The binder covered a surface of a Roadblock/LC7 family protein from Methanococcales made of hydrophobic strand residues, neighbouring helices and several polar loops. Structures and outcomes here are model predictions, so experiments might show different binding effects.

Target sequence: MGNRDLSNLIKRAYLQSLKGEREGDREEEVEAIRETIKSAKKIVVATNNEKKFKVIKNIISEICDAEIKMIDLDTKVADLSRMPAIAKGLIALDVEDADLYIARGRLGVPGSGSMLVIMDSKGRILTASLSESSAIHKESLERRIEKEVKDALRRVGL

Starting binder sequence: MESLAEALIRGGSLLQELLAQLFKEITEKIVKGVKHVVEEGGSDIEQAKEEAIQFLSALHRDIEAIPFLEKNLKEEALKAVEEGIEEIRRL

Modelled complex:
């Protein structure tokens, strides 16, 4: 079984969707995502903020043995995008070689909260999570990030 | 910058239910954010509504453009976005 080739599973899922032969996600596909995350050897977090990085690293280190590092550049230009979290992930993908990229950013409408995404080396979104704006949810930034990471992992059974 | 549709097509092709749920949740967060601005009586309520409707309209087009998203899930996500836009207009 091992770590399945996600490309083959995606091709099959895509063809099945086009033919109308598919109803939602299959257990095999969710398991392949879990295995991809757990087997990662190198993970880049798309932030140069050490406090945010440390929260993410501590949680991810409990589920895999990857080398986890933060990106060494400011990604604030991504805030001009409609989906800053996705843009930060794609910036990290362009400048760093890794198995996974973890990115966090505001939703593209002020006051609407934040999104965290975990991408693979081809820019596939493996999982994601959302949190509310700090104006609505009076929790520390670290606690919000912790919930975001845990929620994203829980969506794929981790 | 890549368009949202291109990013979602690249990253979301495997987990159909996750994509549909994510679109619904994004919509819910956007609507809740506008409601908060309205409830606080903040300046630029009209601008907040306009920005949110523009974002959700773009999201609607992105969802329509995803060819591999299962038809029933796509319809549910599109309906949720449409309802979110209408809710904002009523604020």
């Amino acid at each position: 079984m091992g770590n399945r080739d996600l490309s083959n599973l995606i091709k099959r899922a895509y063809l099945q969707s086009l033919k109308g032969e598919r109803e939602g996600d299959r257990e095999e596909e969710v398991e392949a995502i879990r295995e991809t995350i757990k087997s990662a050897k190198k993970i880049v977090v798309a932030t140069n903020n050490e406090k945010k990085f440390k929260v993410i690293k501590n949680i991810i280190s409990e589920i895999c043995d990857a080398e986890i590092k933060m990106i060494d550049l400011d990604t604030k230009v991504a805030d001009l995008s409609r989906m800053p979290a996705i843009a930060k992930g794609l910036i990290a993908l362009d400048v760093e070689d890794a198995d996974l990229y973890i990115a966090r950013g505001r939703l593209g409408v002020p006051g609407s909260g934040s999104m965290l995404v975990i991408m693979d080396s081809k820019g596939r979104i493996l999982t994601a999570s959302l949190s509310e704006s700090s104006a609505i949810h009076k929790e520390s930034l670290e606690r919000r990030i912790e919930k975001e990471v845990k929620d994203a992992l829980r969506r794929v059974g981790l | 910058m890549e368009s949202l549709a291109e990013a979602l097509i690249r990253g979301g092709s495997l987990l159909q239910e996750l994509l549909a749920q994510l679109f619904k949740e994004i919509t819910e967060k956007i609507v809740k954010g506008v409601k908060h601005v309205v409830e606080e009586g903040g300046s630029d309520i009209e601008q907040a509504k306009e920005e949110a409707i523009q974002f959700l309209s773009a999201l609607h087009r992105d969802i329509e453009a995803i060819p591999f998203l299962e038809k029933n899930l796509k319809e549910e996500a599109l309906k949720a976005v449409e309802e979110g836009i209408e809710e904002i207009r009523r604020l």

The binder's second helix lay along target Thr127, Ala128 and Leu130, with salt bridges to Arg155 and Glu132. Its third helix met target Arg82 and Val109.

## Step 1: Leu18Gln

Binder Leu18 rested against target Thr127 and Arg155. With glutamine there, predicted binding was unchanged. Gln18 kept the Arg155 contact and made a backbone hydrogen bond with target Asp25, so leucine seemed dispensable. The starting design remained the running best.

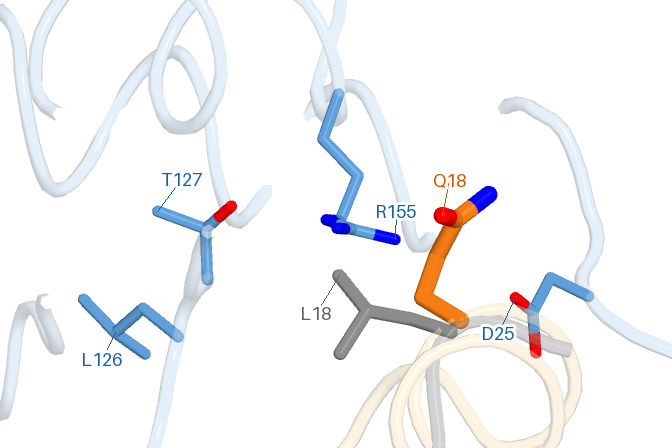
Leu18Gln near target Asp25, Thr127 and Arg155, with the old side chain gray, the new one orange and target residues blue. Dashes in these pictures mark polar contacts in a single prediction; the text goes by what most predictions agree on, which may be fewer bonds.

## Step 2: Glu2Arg/Glu17Arg/Glu25Leu

Binder Glu2 had no lasting partner, Glu17 lay against target Gly24 and the like-charged Asp25, and Glu25 paired with target Arg155. The variant came out far behind in the prediction and was dropped. Arg2 reached target Leu90 and Asp94, Arg17 kept only a backbone bond to Asp25, and Leu25 traded the salt bridge for contact with Leu130. Replacing three acids may have upset the charge balance, but no single cause was isolated.

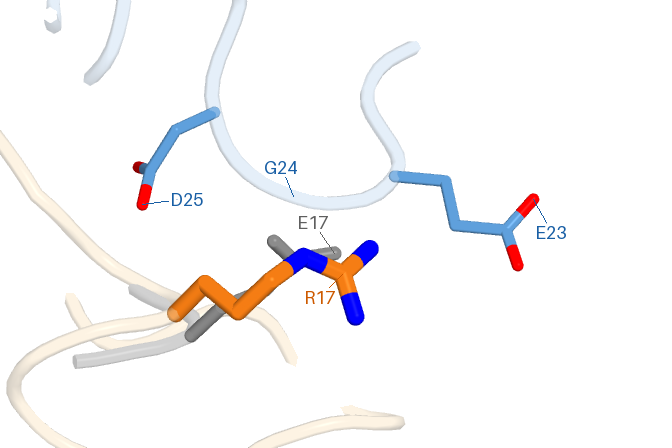
Glu17Arg beside target Glu23, Gly24 and Asp25.

## Step 3: Lys29His

Binder Lys29 stretched across target Leu107, Leu130, Ser131 and Glu132. Histidine performed about equally in silico and was not kept. It retained every partner except Ser131, suggesting that covering this patch mattered more than carrying a full charge.

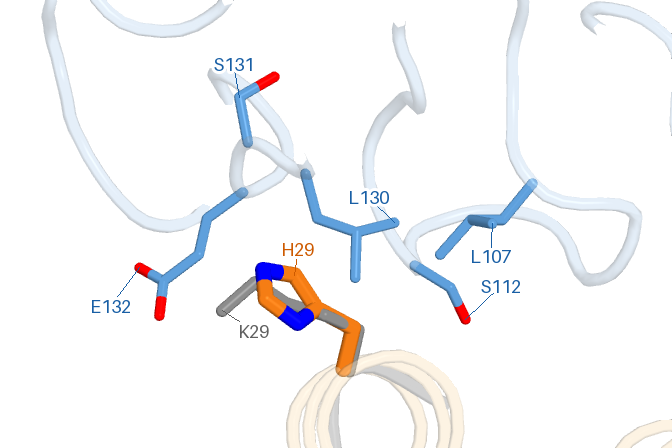
Lys29His among target Leu107, Leu130, Ser131 and Glu132.

## Step 4: Leu4Trp/Leu15Ser/Glu17Asn

Binder Leu4 grazed target Arg82, Met83 and Ile86, Leu15 touched Asp25, Glu29, Val30 and Ile33, and Glu17 sat near Asp25. Predicted binding was improved, and this became the running best. Trp4 settled against target Met83, Ile86, Met115 and Ile125. Ser15 hydrogen-bonded to target Asp25, while Asn17 kept the glutamate's contacts without its charge. Fuller hydrophobic burial or a better match to the acidic loop could each have helped.

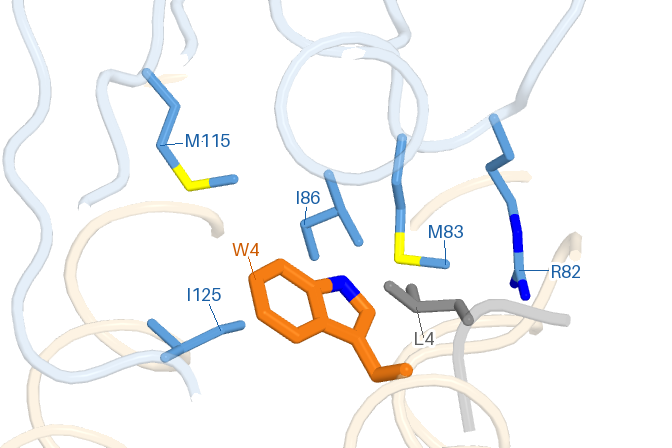
Leu4Trp with target Met83, Ile86, Met115 and Ile125.

## Step 5: Arg10Ser

Binder Arg10 leaned on target Leu90 and formed a salt bridge with Asp94. Serine left the prediction level, and arginine stayed. Ser10 had no persistent partner, but binder Gly12 and Ser13 gained hydrogen bonds to the backbone of target Ile125, perhaps offsetting the loss.

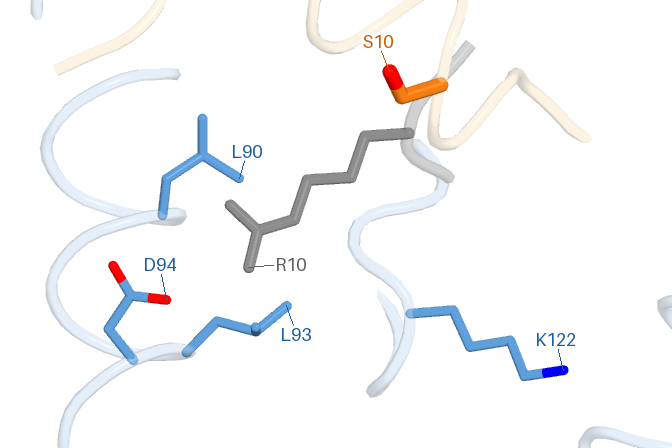
Arg10Ser near target Leu90 and Asp94.

## Step 6: Glu25Gln/Ile30Gln/Leu59Ala

Binder Glu25 paired with target Arg155, Ile30 touched Val109, and Leu59 brushed Arg82. This combination underperformed in silico and was set aside. Gln25 met Arg155 through a neutral hydrogen bond, Gln30 added one to target Ser112, and Ala59 lost contact. Binder Trp4 also slipped off target Ile86 and Met115. Removing two hydrophobic helix residues may have unsettled the binder, though the substitutions were not separated.

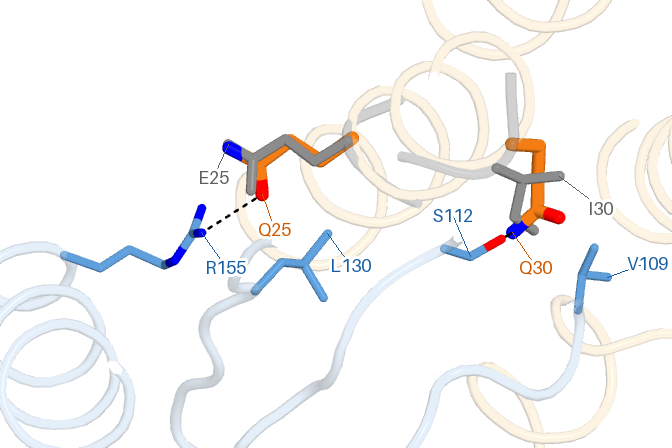
Glu25Gln and Ile30Gln with target Val109, Ser112, Leu130 and Arg155.

## Step 7: Leu8Phe/Lys32Phe/Leu69Asp

Binder Leu8 skimmed target Ile125, Lys32 touched Ile136 and paired with Glu132, and loop residue Leu69 had no regular partner. Predicted binding was reduced, so none was kept. Phe8 pressed on Ile125 and Asp69 reached target Ser17, but Phe32 could not form the salt bridge, and binder Phe68 left target Tyr14. Either loss might have contributed.

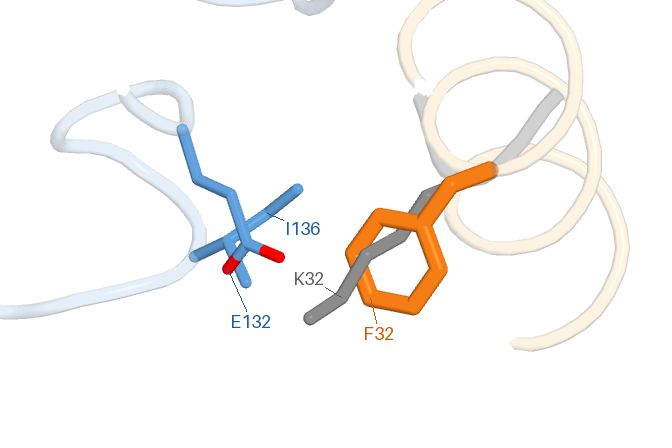
Lys32Phe beside target Glu132 and Ile136.

## Step 8: Trp4Leu

Binder Trp4, lying against target Met83, Ile86, Met115 and Ile125, was returned to leucine. The prediction hardly moved, and tryptophan stayed. Leu4 made only glancing contacts, so the gain in step 4 probably owed more to Ser15, Asn17 or both.

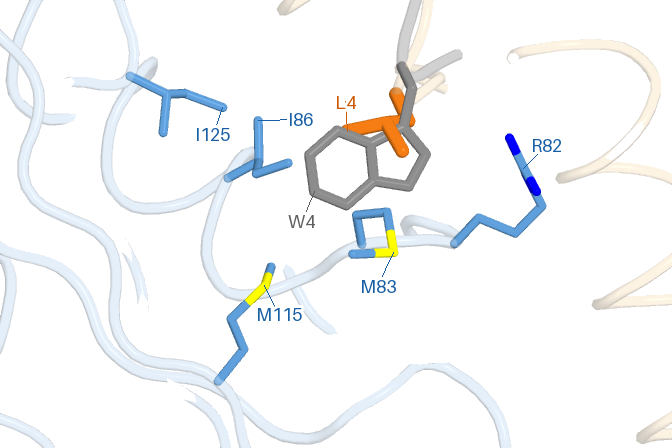
Trp4Leu near target Arg82, Met83, Ile86, Met115 and Ile125.

## Step 9: Gln21Trp

Binder Gln21 only brushed target Arg155. Tryptophan came out level in the prediction and was not adopted. Its ring covered target Ser129, Leu130 and Arg155, but binder Glu25 lost its salt bridge to that arginine. The two effects may have cancelled.

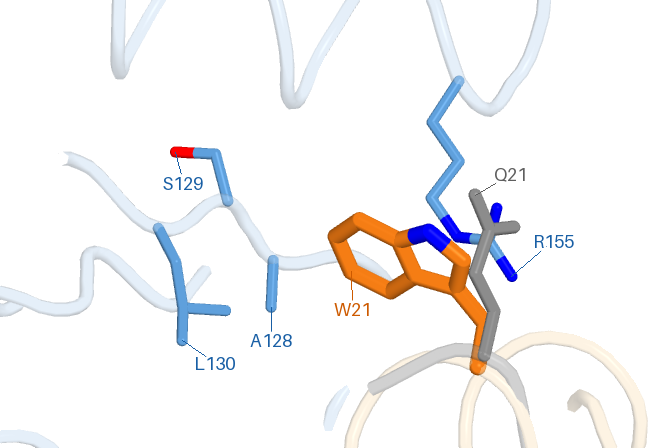
Gln21Trp with target Ser129, Leu130 and Arg155.

## Step 10: Ala7Tyr

Binder Ala7, in the first helix, made faint contact with target Ile86 and Gly123. Tyrosine outperformed it in silico and joined the running best. Tyr7 lay against target Met83, Ile86, Leu90 and Ile125 and hydrogen-bonded to the backbone of Gly123 and Ile125. It apparently filled hydrophobic space that alanine could not reach while satisfying polar backbone groups. The gain came despite binder Arg10 losing its salt bridge.

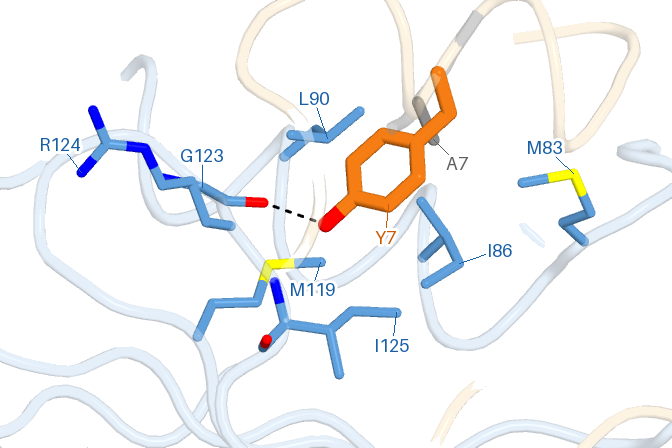
Ala7Tyr among target Met83, Ile86, Leu90, Gly123 and Ile125.

## Step 11: Gly11His

Binder Gly11, one helical turn further on, lay just within reach of target Ile10 and Arg124. Histidine came out ahead in the prediction and was carried forward. His11 touched target Leu90 and Gly123 and hydrogen-bonded to the backbone of Lys122. Like Tyr7, it offered a ring with a polar group, which likely suited this boundary between helix and loop. Replacing glycine may also have steadied the binder's helix.

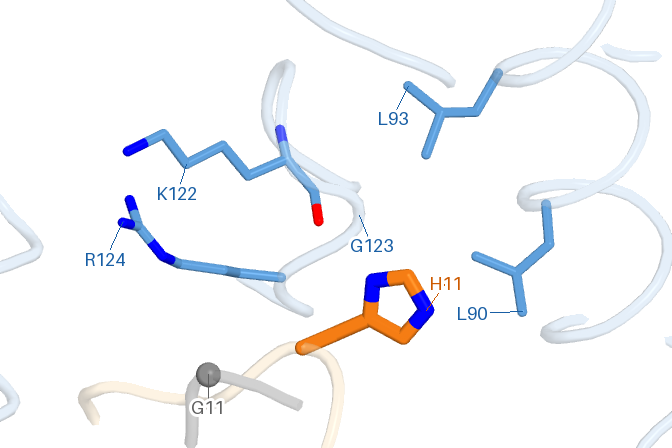
Gly11His with target Leu90, Lys122 and Gly123.

## Step 12: Ser13Asp/Gln16Arg/Gln21Leu

Binder Ser13 hydrogen-bonded with target Tyr14 and Ile125, Gln16 had a backbone bond with Asp25, and Gln21 grazed Arg155. Predicted binding was unchanged, and the running best stood. Asp13 lost both bonds, while Leu21 remained peripheral. Arg16 gained contacts with target Ala13 and Ser17 but approached the like-charged Arg22. Gains and losses plausibly balanced.

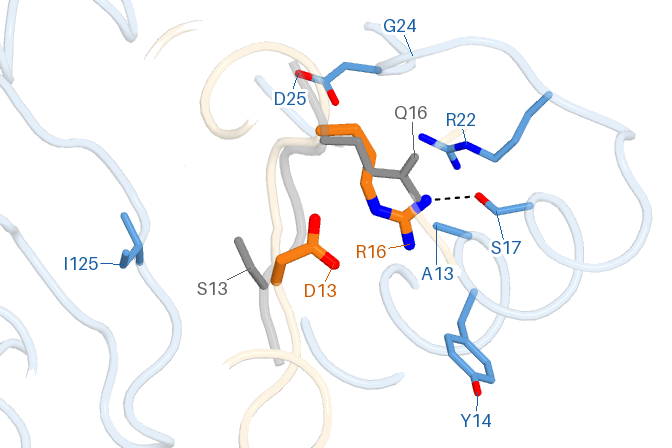
Gln16Arg and Ser13Asp near target Tyr14, Ser17, Arg22, Asp25 and Ile125.

## Step 13: Met1Ala

Binder Met1 touched target Ser81. Alanine made no real difference in silico and was not kept. Ala1 only skimmed target Ser81 and Met83, suggesting that this terminal side chain contributed little.

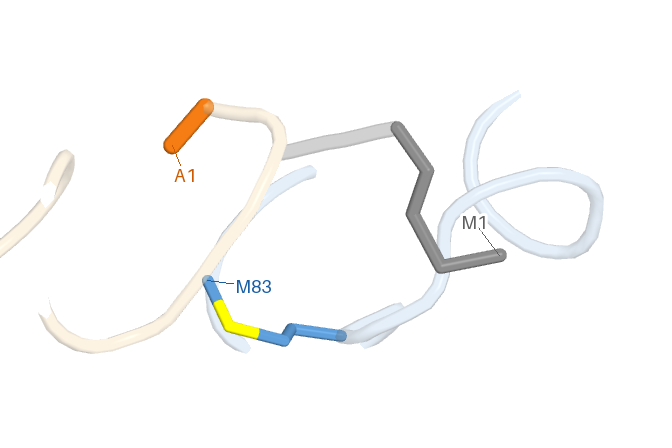
Met1Ala near target Met83, with the old binder overlaid on the new pose.

## Step 14: Lys29Leu

Binder Lys29 still spanned target Leu107, Leu130, Ser131 and Glu132. The leucine variant tied with the running best in the prediction, and lysine stayed. Leu29 kept the same three partners as histidine had, again implying that the position needed no positive charge.

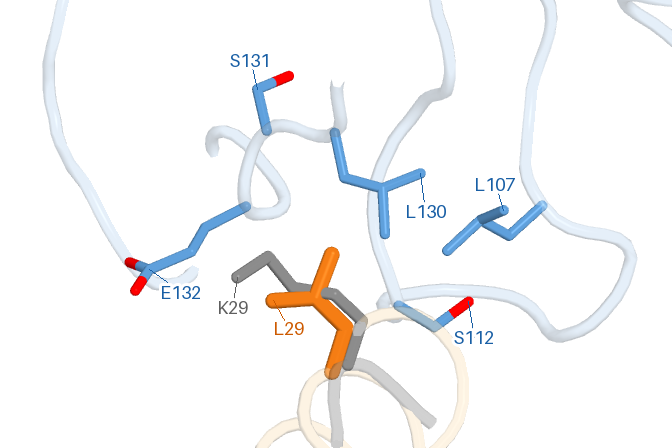
Lys29Leu among target Leu107, Leu130, Ser131 and Glu132.

## Step 15: Asn17Lys

Binder Asn17 nestled against target Gly24 and Asp25, hydrogen-bonding with the latter. Lysine left predicted binding where it was and was not adopted. Lys17 kept only a backbone bond and formed no salt bridge with Asp25, which may explain why the opposite charge brought no benefit.

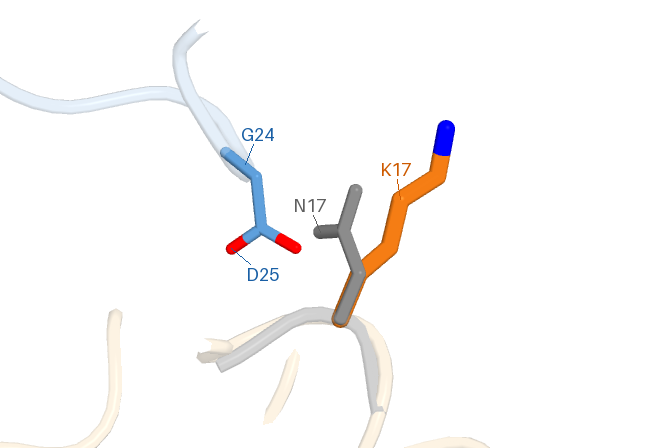
Asn17Lys beside target Gly24 and Asp25.

## Step 16: Phe68Ile

Binder Phe68 rested on target Tyr14 and made a backbone bond with Ser17. The two versions were comparable in silico, so phenylalanine remained. Ile68 lost the bond but still touched Tyr14, suggesting that a nonaromatic hydrophobic side chain sufficed.

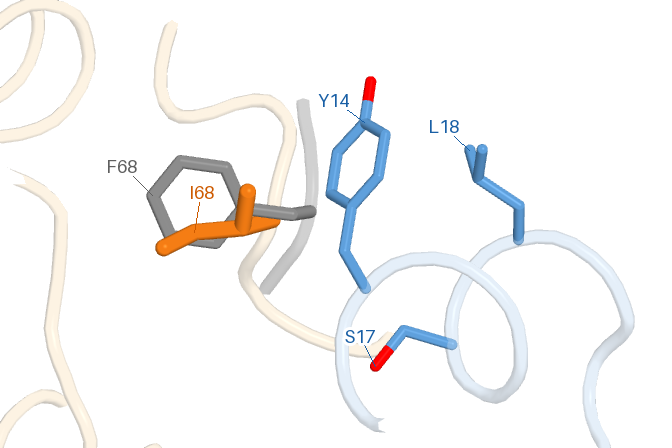
Phe68Ile near target Tyr14, Ser17 and Leu18.

## Step 17: Trp4Lys

Binder Trp4 now contacted target Met83, Ile86 and Met115. Lysine came out behind in the prediction and was discarded. Lys4 found no stable partner, and binder Tyr7 and His11 each lost some contact with the target. Since leucine had been tolerated earlier, hydrophobic character probably mattered more here than size.

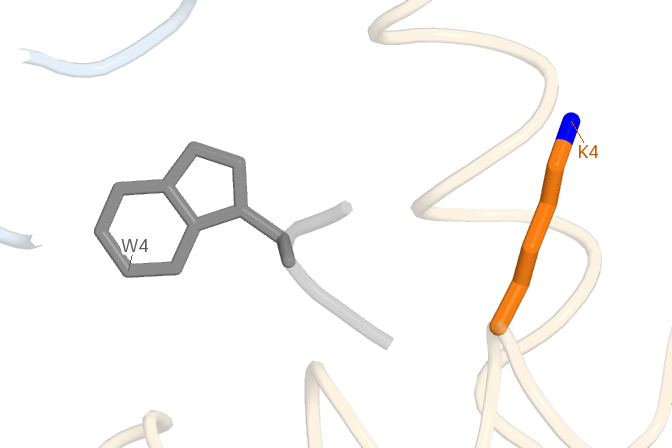
Trp4Lys, with the old binder overlaid on the new pose and no target residue close enough to draw.

## Step 18: His11Gly/Gln16Pro/His36Tyr

Binder His11 engaged target Leu90, Lys122 and Gly123, Gln16 had its backbone bond with Asp25, and His36 touched Ile136. Predicted binding was reduced, and the running best was retained. Tyr36 gained a hydrogen bond to the backbone of target Ala135, but Gly11 gave up the histidine's contacts, and Pro16, lacking an amide hydrogen, lost the Asp25 bond. The decline agreed with step 11, although proline may have shared the responsibility.

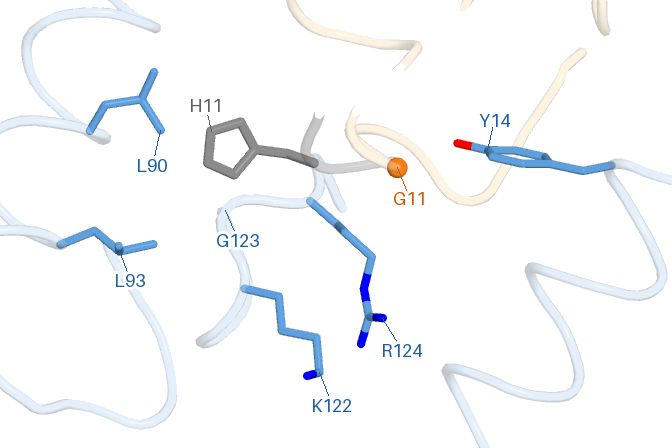
His11Gly near target Leu90, Lys122, Gly123 and Arg124.

## The final design

The overall best came from step 11 and carried Leu4Trp/Ala7Tyr/Gly11His/Leu15Ser/Glu17Asn. It far outperformed the start in silico, with a confidently predicted interface.

Final binder sequence: MESWAEYLIRHGSLSQNLLAQLFKEITEKIVKGVKHVVEEGGSDIEQAKEEAIQFLSALHRDIEAIPFLEKNLKEEALKAVEEGIEEIRRL

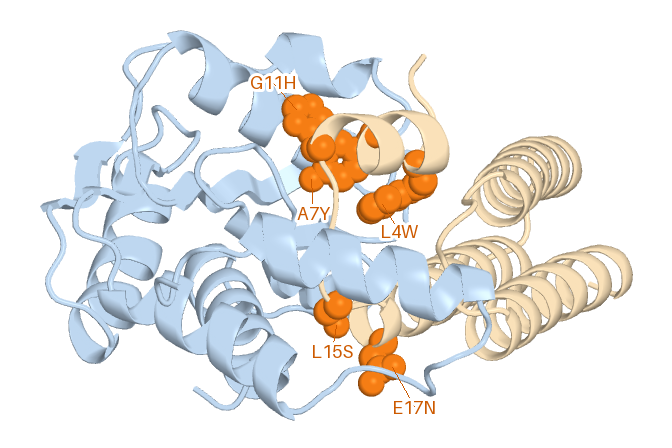
The whole final complex, with the target pale blue, the binder pale orange and the substituted side chains as orange spheres.

## What the target wants

The predictions favored filling the target's hydrophobic patch around Met83, Ile86, Leu90 and Ile125 from the binder's first helix. The clearest gains came from Tyr7 and His11, rings that also hydrogen-bonded to the backbone of the target's Lys122–Ile125 loop. Binder position 4 accepted tryptophan or leucine, but lysine was disfavored. Near target Asp25, the neutral polar pair Ser15 and Asn17 was favored, with the individual shares unresolved.

Binder Leu14, Leu22, Ile26, Ile30 and Phe55 supplied further hydrophobic contact, although none was tested alone. Positions 1, 10, 18, 21, 29 and 68 tolerated the replacements tried, without predicted gain. On weaker evidence from combined substitutions, the models favored keeping binder Glu25 and Lys32 opposite target Arg155 and Glu132, and avoiding proline at position 16 or the loss of hydrophobic helix residues.